# Substitutions at the interface of a nanobody and a FIMAH domain protein

The starting design is a 116-residue nanobody that sits against the helices of a FIMAH domain-containing protein from Acrocarpospora corrugata. All structures and outcomes here come from computation, not from experiment.

Target: MQTVQTVKFSLWTSTDEISALIDRFKAERKLTPAAAVKLQVRSARVMVSEDKGRERDKKKIVKKLERFVEAVNDPKIVSDAQIKATLLRDANALIVENGGTPEN

Starting nanobody: QVQLQESGGGLVQAGGSLRLSCAASGNVNSIGYMGWYRQAPGKEREFVAGITDGYGASADSVKGRFTISRDNAKNTVYLQMNSLKPEDTAVYYCAAILRGVYRLYWGQGTQVTVSS

A model of the two together, with the target as the first chain:
Amino acid sequence: MQTVQTVKFSLWTSTDEISALIDRFKAERKLTPAAAVKLQVRSARVMVSEDKGRERDKKKIVKKLERFVEAVNDPKIVSDAQIKATLLRDANALIVENGGTPEN
Amino acid sequence: QVQLQESGGGLVQAGGSLRLSCAASGNVNSIGYMGWYRQAPGKEREFVAGITDGYGASADSVKGRFTISRDNAKNTVYLQMNSLKPEDTAVYYCAAILRGVYRLYWGQGTQVTVSS
Repeated sequence: MQTVQTVKFSLWTSTDEISALIDRFKAERKLTPAAAVKLQVRSARVMVSEDKGRERDKKKIVKKLERFVEAVNDPKIVSDAQIKATLLRDANALIVENGGTPEN
Repeated sequence: QVQLQESGGGLVQAGGSLRLSCAASGNVNSIGYMGWYRQAPGKEREFVAGITDGYGASADSVKGRFTISRDNAKNTVYLQMNSLKPEDTAVYYCAAILRGVYRLYWGQGTQVTVSS
């Protein structure tokens, strides 16, 4: 009997995962390329602060995540309600992780 | 694995123009997002412009003056900088996000100095 290897699915919310979701939604044509670049610019700005790895950068990370949330909430950028909910859930989880308060 | 090499920096008079290049090598098919950032002495590295699938976005501070573009045949991203101002003086860095990994990779930077 072959033992089934357990594939560990980590549901860690990270900026890398948000960037991957943006790229996937673009490939599925659920985001226009113009919308995708606006979102990727903001996720990359979060990555810049995360790469420093310093505790005092958490406020900057939260502010950059809030700018990402603003873009997700713009119906000209994200019009699909399921995509909006998915991106907001992940972004707000990261905000909380970095000591911020999530926004609607 | 990808390597990013910036070029085209230098000294230029205010009002002048420069074009920066960022040549990518290695597993370039994995590159989805590329961007330009800059860092002046004593300041944080800040976003300048980014591009995905030929669609670009620029920071408000450079909008209308700087344009990002990509030449897929050469795997090179350009930053055309017009109407340069002394406050544009900085080290300019190229960055990329690779598909499958989704981590930010950096070039070494190129100095841009704008004299009045």

Numbering runs sequentially along each chain and follows no antibody scheme. All three binding loops reach the target. In CDR1, Y33 lies against target Q40, V41 and A44. In CDR2, T52 meets target V37, Y55 covers target P33 and A34, and D53 forms a salt bridge with target K26. In CDR3, R99, Y102 and R103 face the target's stretch from D16 to D23, while I97 and L104 rest on its M47. The framework joins in: Y37 and W106 touch target V48, F47 meets target V41 and R45, and E44 pairs with target K60.

## Y33S/D53T/R99Q

Once Y33S/D53T/R99Q is made, the binder is predicted to grip the target far more loosely than the starting design does. The model cannot place this variant reliably, so the old contacts are the only guide. Serine removes the ring that lies on target Q40, V41 and A44, and the other substitutions remove the charges paired with target K26 and D23. Any of these losses could be responsible.

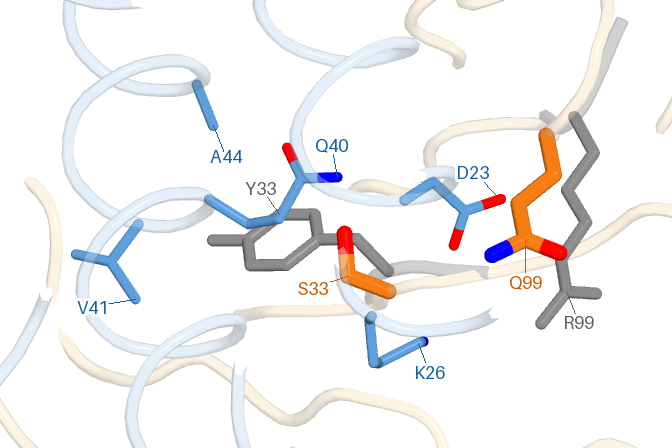
Y33S and R99Q laid onto the starting pose, with old side chains gray, new ones orange, and target D23, K26, Q40, V41 and A44 blue. Each close-up shows one of several predicted models, with close polar atoms joined by dashes; a bond that most other predictions lack is treated as absent in the text.

## G32L/G56A

Where G32L/G56A is made, predicted affinity climbs. Binder G32 in CDR1 has no stable contact, whereas leucine reaches target D23 and Q40. In CDR2, position 56 only grazes target V37 as either glycine or alanine. The added packing is a plausible explanation, though neither substitution is tested alone. This variant becomes the current lead.

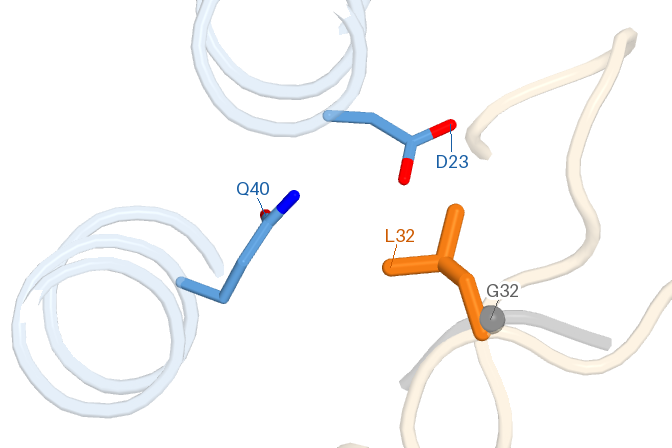
G32L beside target D23 and Q40.

## R99K/Y102T

Per the model, R99K/Y102T probably lowers affinity sharply, and no dependable pose emerges. In the current lead, Y102 lies across target D16, S19, A20 and D23 and hydrogen-bonds to D23. Threonine keeps a hydroxyl but is likely too short to cover that patch. Lysine keeps the charge of binder R99, though it may pair differently with target D23.

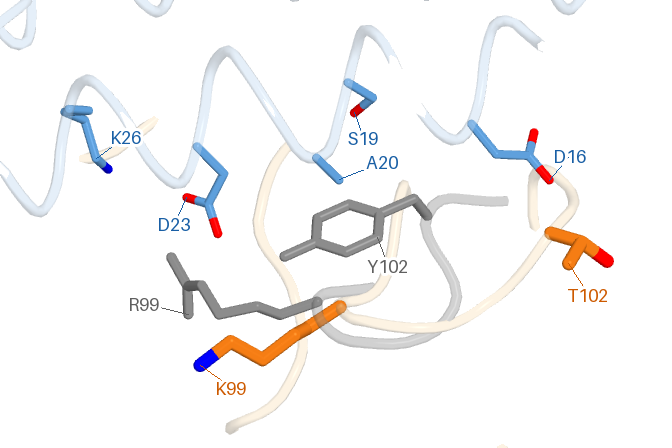
Y102T and R99K laid onto the earlier pose, near target D16, S19, A20, D23 and K26.

## A56V/R99F

With A56V/R99F in place, the binder is expected to hold on much more loosely than the current lead. Its placement is uncertain, but phenylalanine cannot replace arginine's salt bridge to target D23. Valine also adds bulk near target V37, with unknown effect.

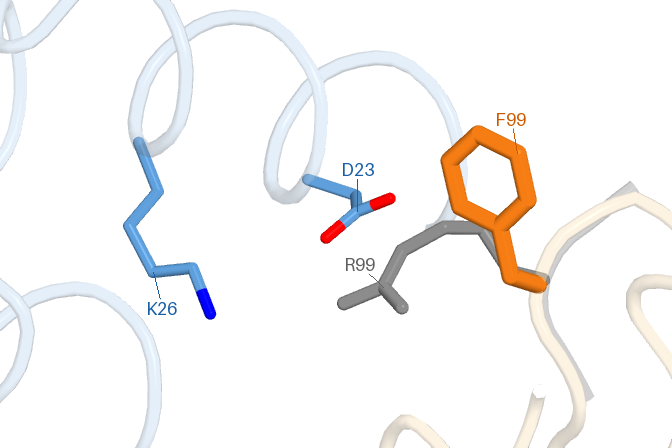
R99F overlaid on the earlier pose, with target D23 and K26.

## A57Y/I97N

Where A57Y/I97N is made, computed affinity falls steeply, leaving no trustworthy pose. Binder A57 in CDR2 only brushes target V41, and tyrosine needs much more room. Asparagine puts a polar amide where binder I97 rests on target M47, probably a poor trade against a greasy methionine.

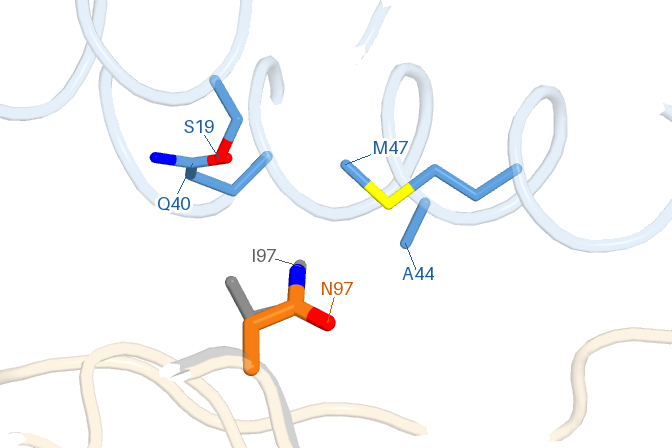
I97N laid onto the earlier pose, among target S19, Q40, A44 and M47.

## L32I/M34T/V101S

The model suggests that L32I/M34T/V101S boosts affinity. The direct contacts do little to explain why: binder I32 keeps target D23 but loses Q40, binder position 34 makes no stable contact either way, and position 101 still just skims target D16. Elsewhere, binder R99 no longer sits close to target K26, which may ease repulsion between positive charges. All three substitutions pass into the current lead.

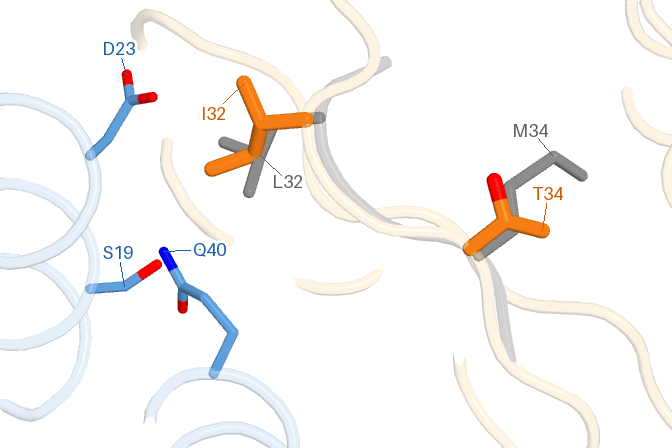
L32I and M34T with target S19, D23 and Q40.

## I97P/S101V/Y102D

Once I97P/S101V/Y102D is made, the modelled grip is far looser than the current lead's, and the pose is unresolved. Aspartate replaces the ring of binder Y102 with a negative charge beside the target's acidic D16 and D23. Proline may distort CDR3 where it meets target M47, while S101V simply restores the starting residue.

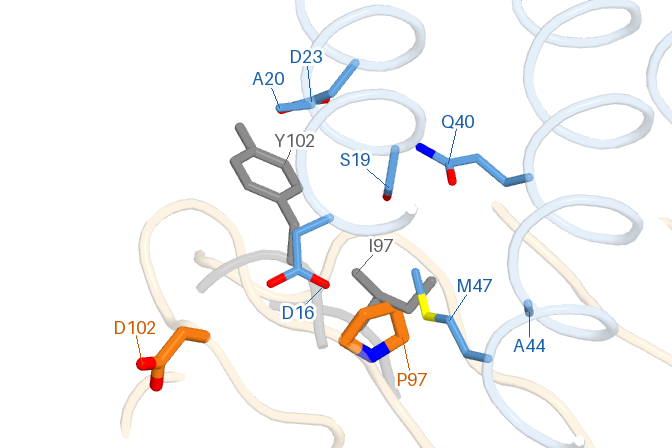
Y102D and I97P overlaid on the earlier pose, with target D16, S19, A20, D23, Q40, A44 and M47.

## I32L/T52Q

With I32L/T52Q, predicted affinity rises. Leucine returns to binder position 32 and keeps the contact with target D23. In CDR2, threonine touches target K26 and V37, while the longer glutamine spans target V37 and Q40.

Other contacts shift too. Binder I97 reaches target Q40, and binder E44 leaves the like-charged target D57, meets target K52 and gains a salt bridge with target K64. The benefit may therefore come from a better overall seating. This variant is now the current lead.

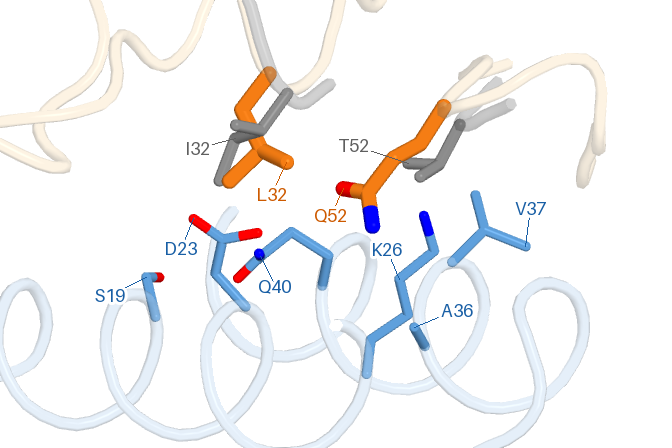
T52Q and I32L with target S19, D23, K26, A36, V37 and Q40.

## Y55R/Y102K

Per the model, Y55R/Y102K probably weakens binding greatly, and the binder finds no convincing position. In the current lead, Y55 covers the target's nonpolar P33, A34 and V37, and Y102 lies along its acidic helix. Flexible, charged chains seem poor replacements for these rings, even with lysine near the target's aspartates.

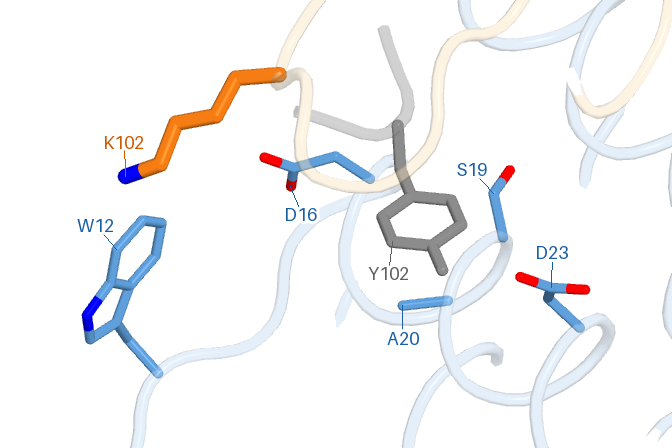
Y102K laid onto the earlier pose, near target W12, D16, S19, A20 and D23.

## Y55R/L104F

Once Y55R/L104F is made, the binder is predicted to hold far less tightly than the current lead. There is no reliable structure to inspect. Arginine again brings charge to a nonpolar patch, and phenylalanine may be too bulky where binder L104 fits against target A44 and M47.

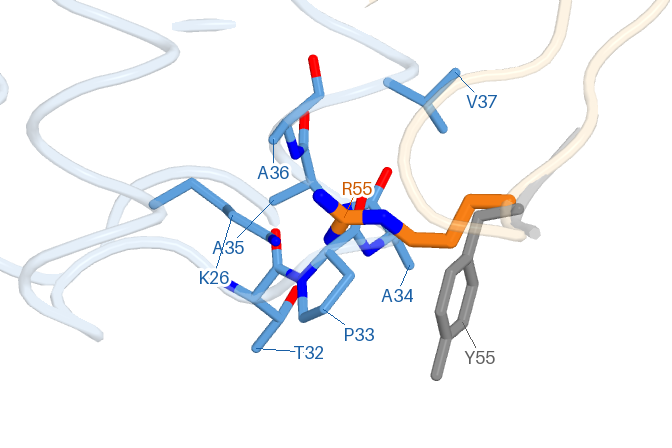
Y55R overlaid on the earlier pose, with target K26 and T32 through V37.

## R99D/Y102P

Where R99D/Y102P is made, expected affinity plunges and the model settles on no clear pose. Aspartate would turn the attraction between binder R99 and target D23 into repulsion. Proline removes both the tyrosine's ring and its hydrogen bond to that same target residue.

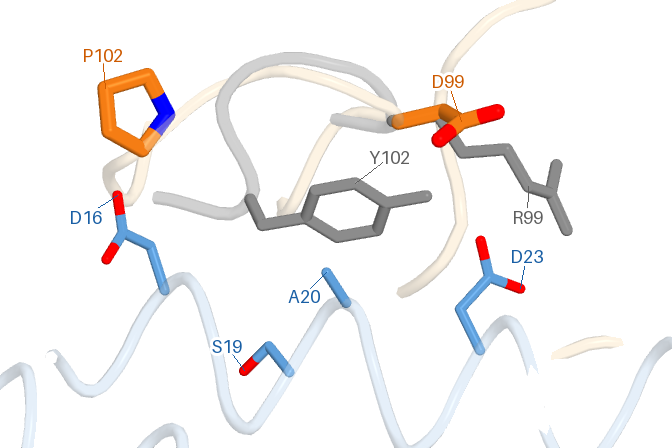
Y102P and R99D laid onto the earlier pose, facing target D16, S19, A20 and D23.

## A57Y/S101T

According to the model, A57Y/S101T probably lowers affinity. Tyrosine turns alanine's glancing touch on target V41 into packing against target V37, K38 and V41, while threonine, like serine, hardly meets target D16. However, binder Y33 loses target A44, binder Y55 loses target V37, and binder E44 loses target K52. The new ring appears to gain its contacts at the expense of existing ones.

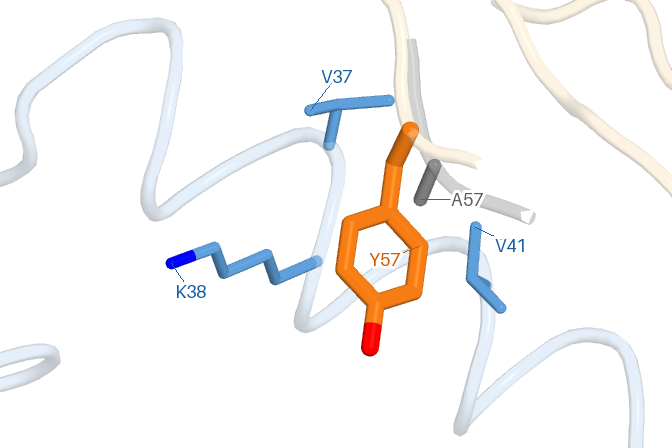
A57Y against target V37, K38 and V41.

## L32F/Y102R

With L32F/Y102R in place, the computed grip is much looser than the current lead's, with no credible pose. Both original side chains touch target D23. Phenylalanine may crowd that spot, and arginine, although its charge complements the site, may not reproduce the tyrosine's fit along the helix.

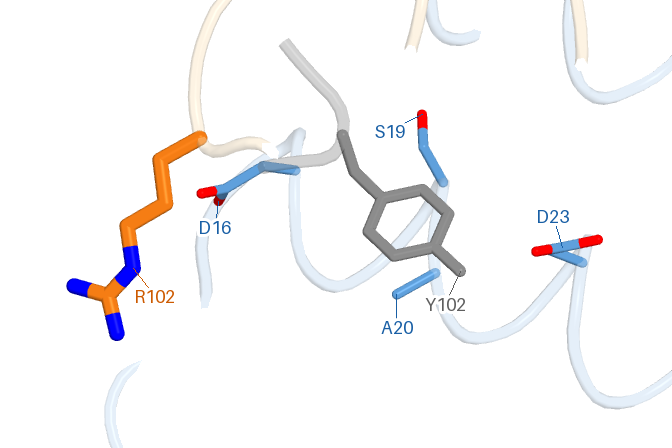
Y102R overlaid on the earlier pose, with target D16, S19, A20 and D23.

## Y33W/L104R

Where Y33W/L104R is made, predicted affinity drops a long way, and the binder's position becomes uncertain. Tryptophan enlarges a ring already seated on target Q40, V41 and A44. Arginine brings charge to where leucine meets the target's nonpolar A44 and M47. Either could disrupt this shared patch.

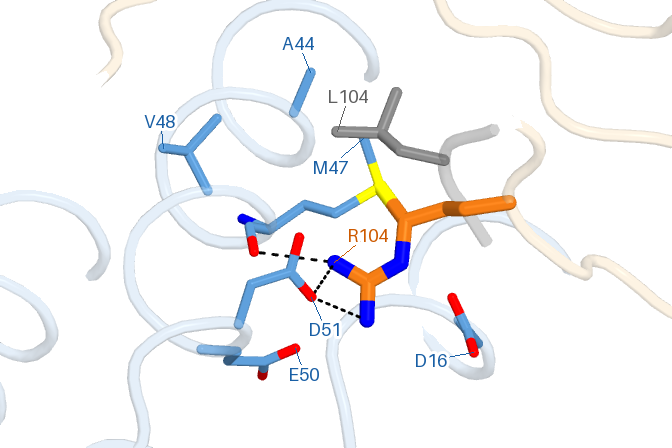
L104R with target D16, A44, M47, V48, E50 and D51.

## L32E/L104R

Per the model, L32E/L104R probably cuts affinity severely, again without a dependable pose. Glutamate would put a negative charge beside target D23, and arginine once more replaces the leucine on target A44 and M47. L104R is a repeat suspect, but it never appears alone.

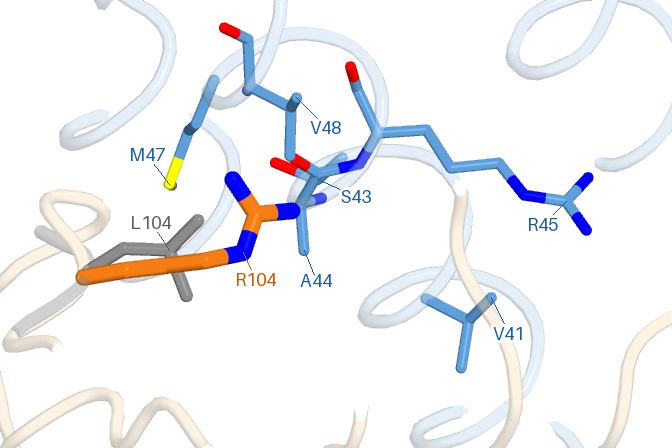
L104R laid onto the earlier pose, among target V41, S43, A44, R45, M47 and V48.

## Y55N/I97Y

Once Y55N/I97Y is made, the binder is expected to grip far more weakly than the current lead, and its placement is unclear. Asparagine offers less surface to target P33, A34 and V37, while tyrosine may overfill the space that binder I97 occupies by target Q40 and M47.

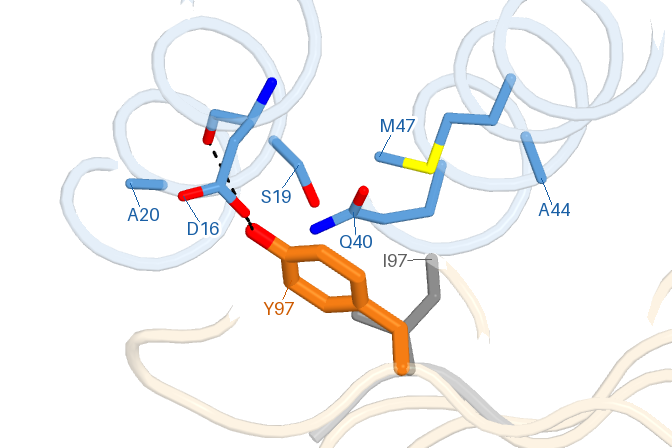
I97Y with target D16, S19, A20, Q40, A44 and M47.

## Q52G/R103Q

With Q52G/R103Q, modelled affinity falls sharply. Glycine gives up the packing on target V37 and Q40, keeping only a faint touch on V37. In the current lead, R103 rests on target D16 and forms salt bridges with target E50 and D51; neutral glutamine merely brushes target D16 and M47. Binder E44 also loses target K52 and K64 and returns toward target D57. Lost packing and lost charge pairing probably both contribute.

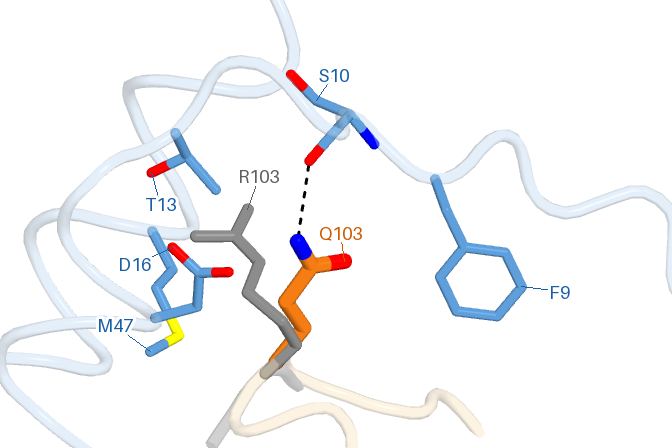
R103Q with the old binder laid onto the new pose, near target F9, S10, T13, D16 and M47.

## The final design

The best design is the I32L/T52Q variant, which differs from the start by G32L/M34T/T52Q/G56A/V101S. It is predicted to bind far better than the starting nanobody, and its interface is modelled with confidence.

Final nanobody: QVQLQESGGGLVQAGGSLRLSCAASGNVNSILYTGWYRQAPGKEREFVAGIQDGYAASADSVKGRFTISRDNAKNTVYLQMNSLKPEDTAVYYCAAILRGSYRLYWGQGTQVTVSS

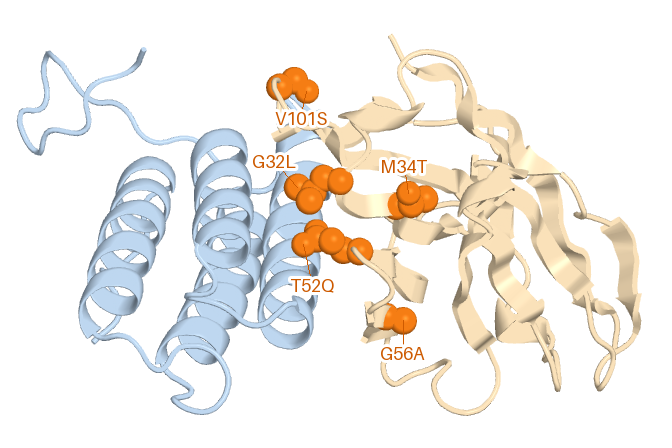
The final complex, with the target pale blue, the binder pale orange and side chains that differ from the start as orange spheres.

## What this target wants

Every variant combines substitutions, so preferences at single positions are inferences. The predictions favor matched charges: binder R99 with target D23, binder R103 with target E50 and D51, binder D53 with target K26, and binder E44 with target K60 and K64. They also favor tyrosines at binder positions 33, 55 and 102, lying against the target's helices.

Around target V41, A44, M47 and V48, the favored binder surface is hydrophobic, with medium-sized I97 and L104 backed by the framework aromatics Y37, F47 and W106. The predicted gains keep all of these, and the best design adds leucine at position 32 and glutamine at 52.

The predictions argue against replacing those tyrosines or the CDR3 arginines, putting polar or aromatic side chains at binder positions 97 and 104, placing acids beside target D23, or adding a large ring at binder position 57.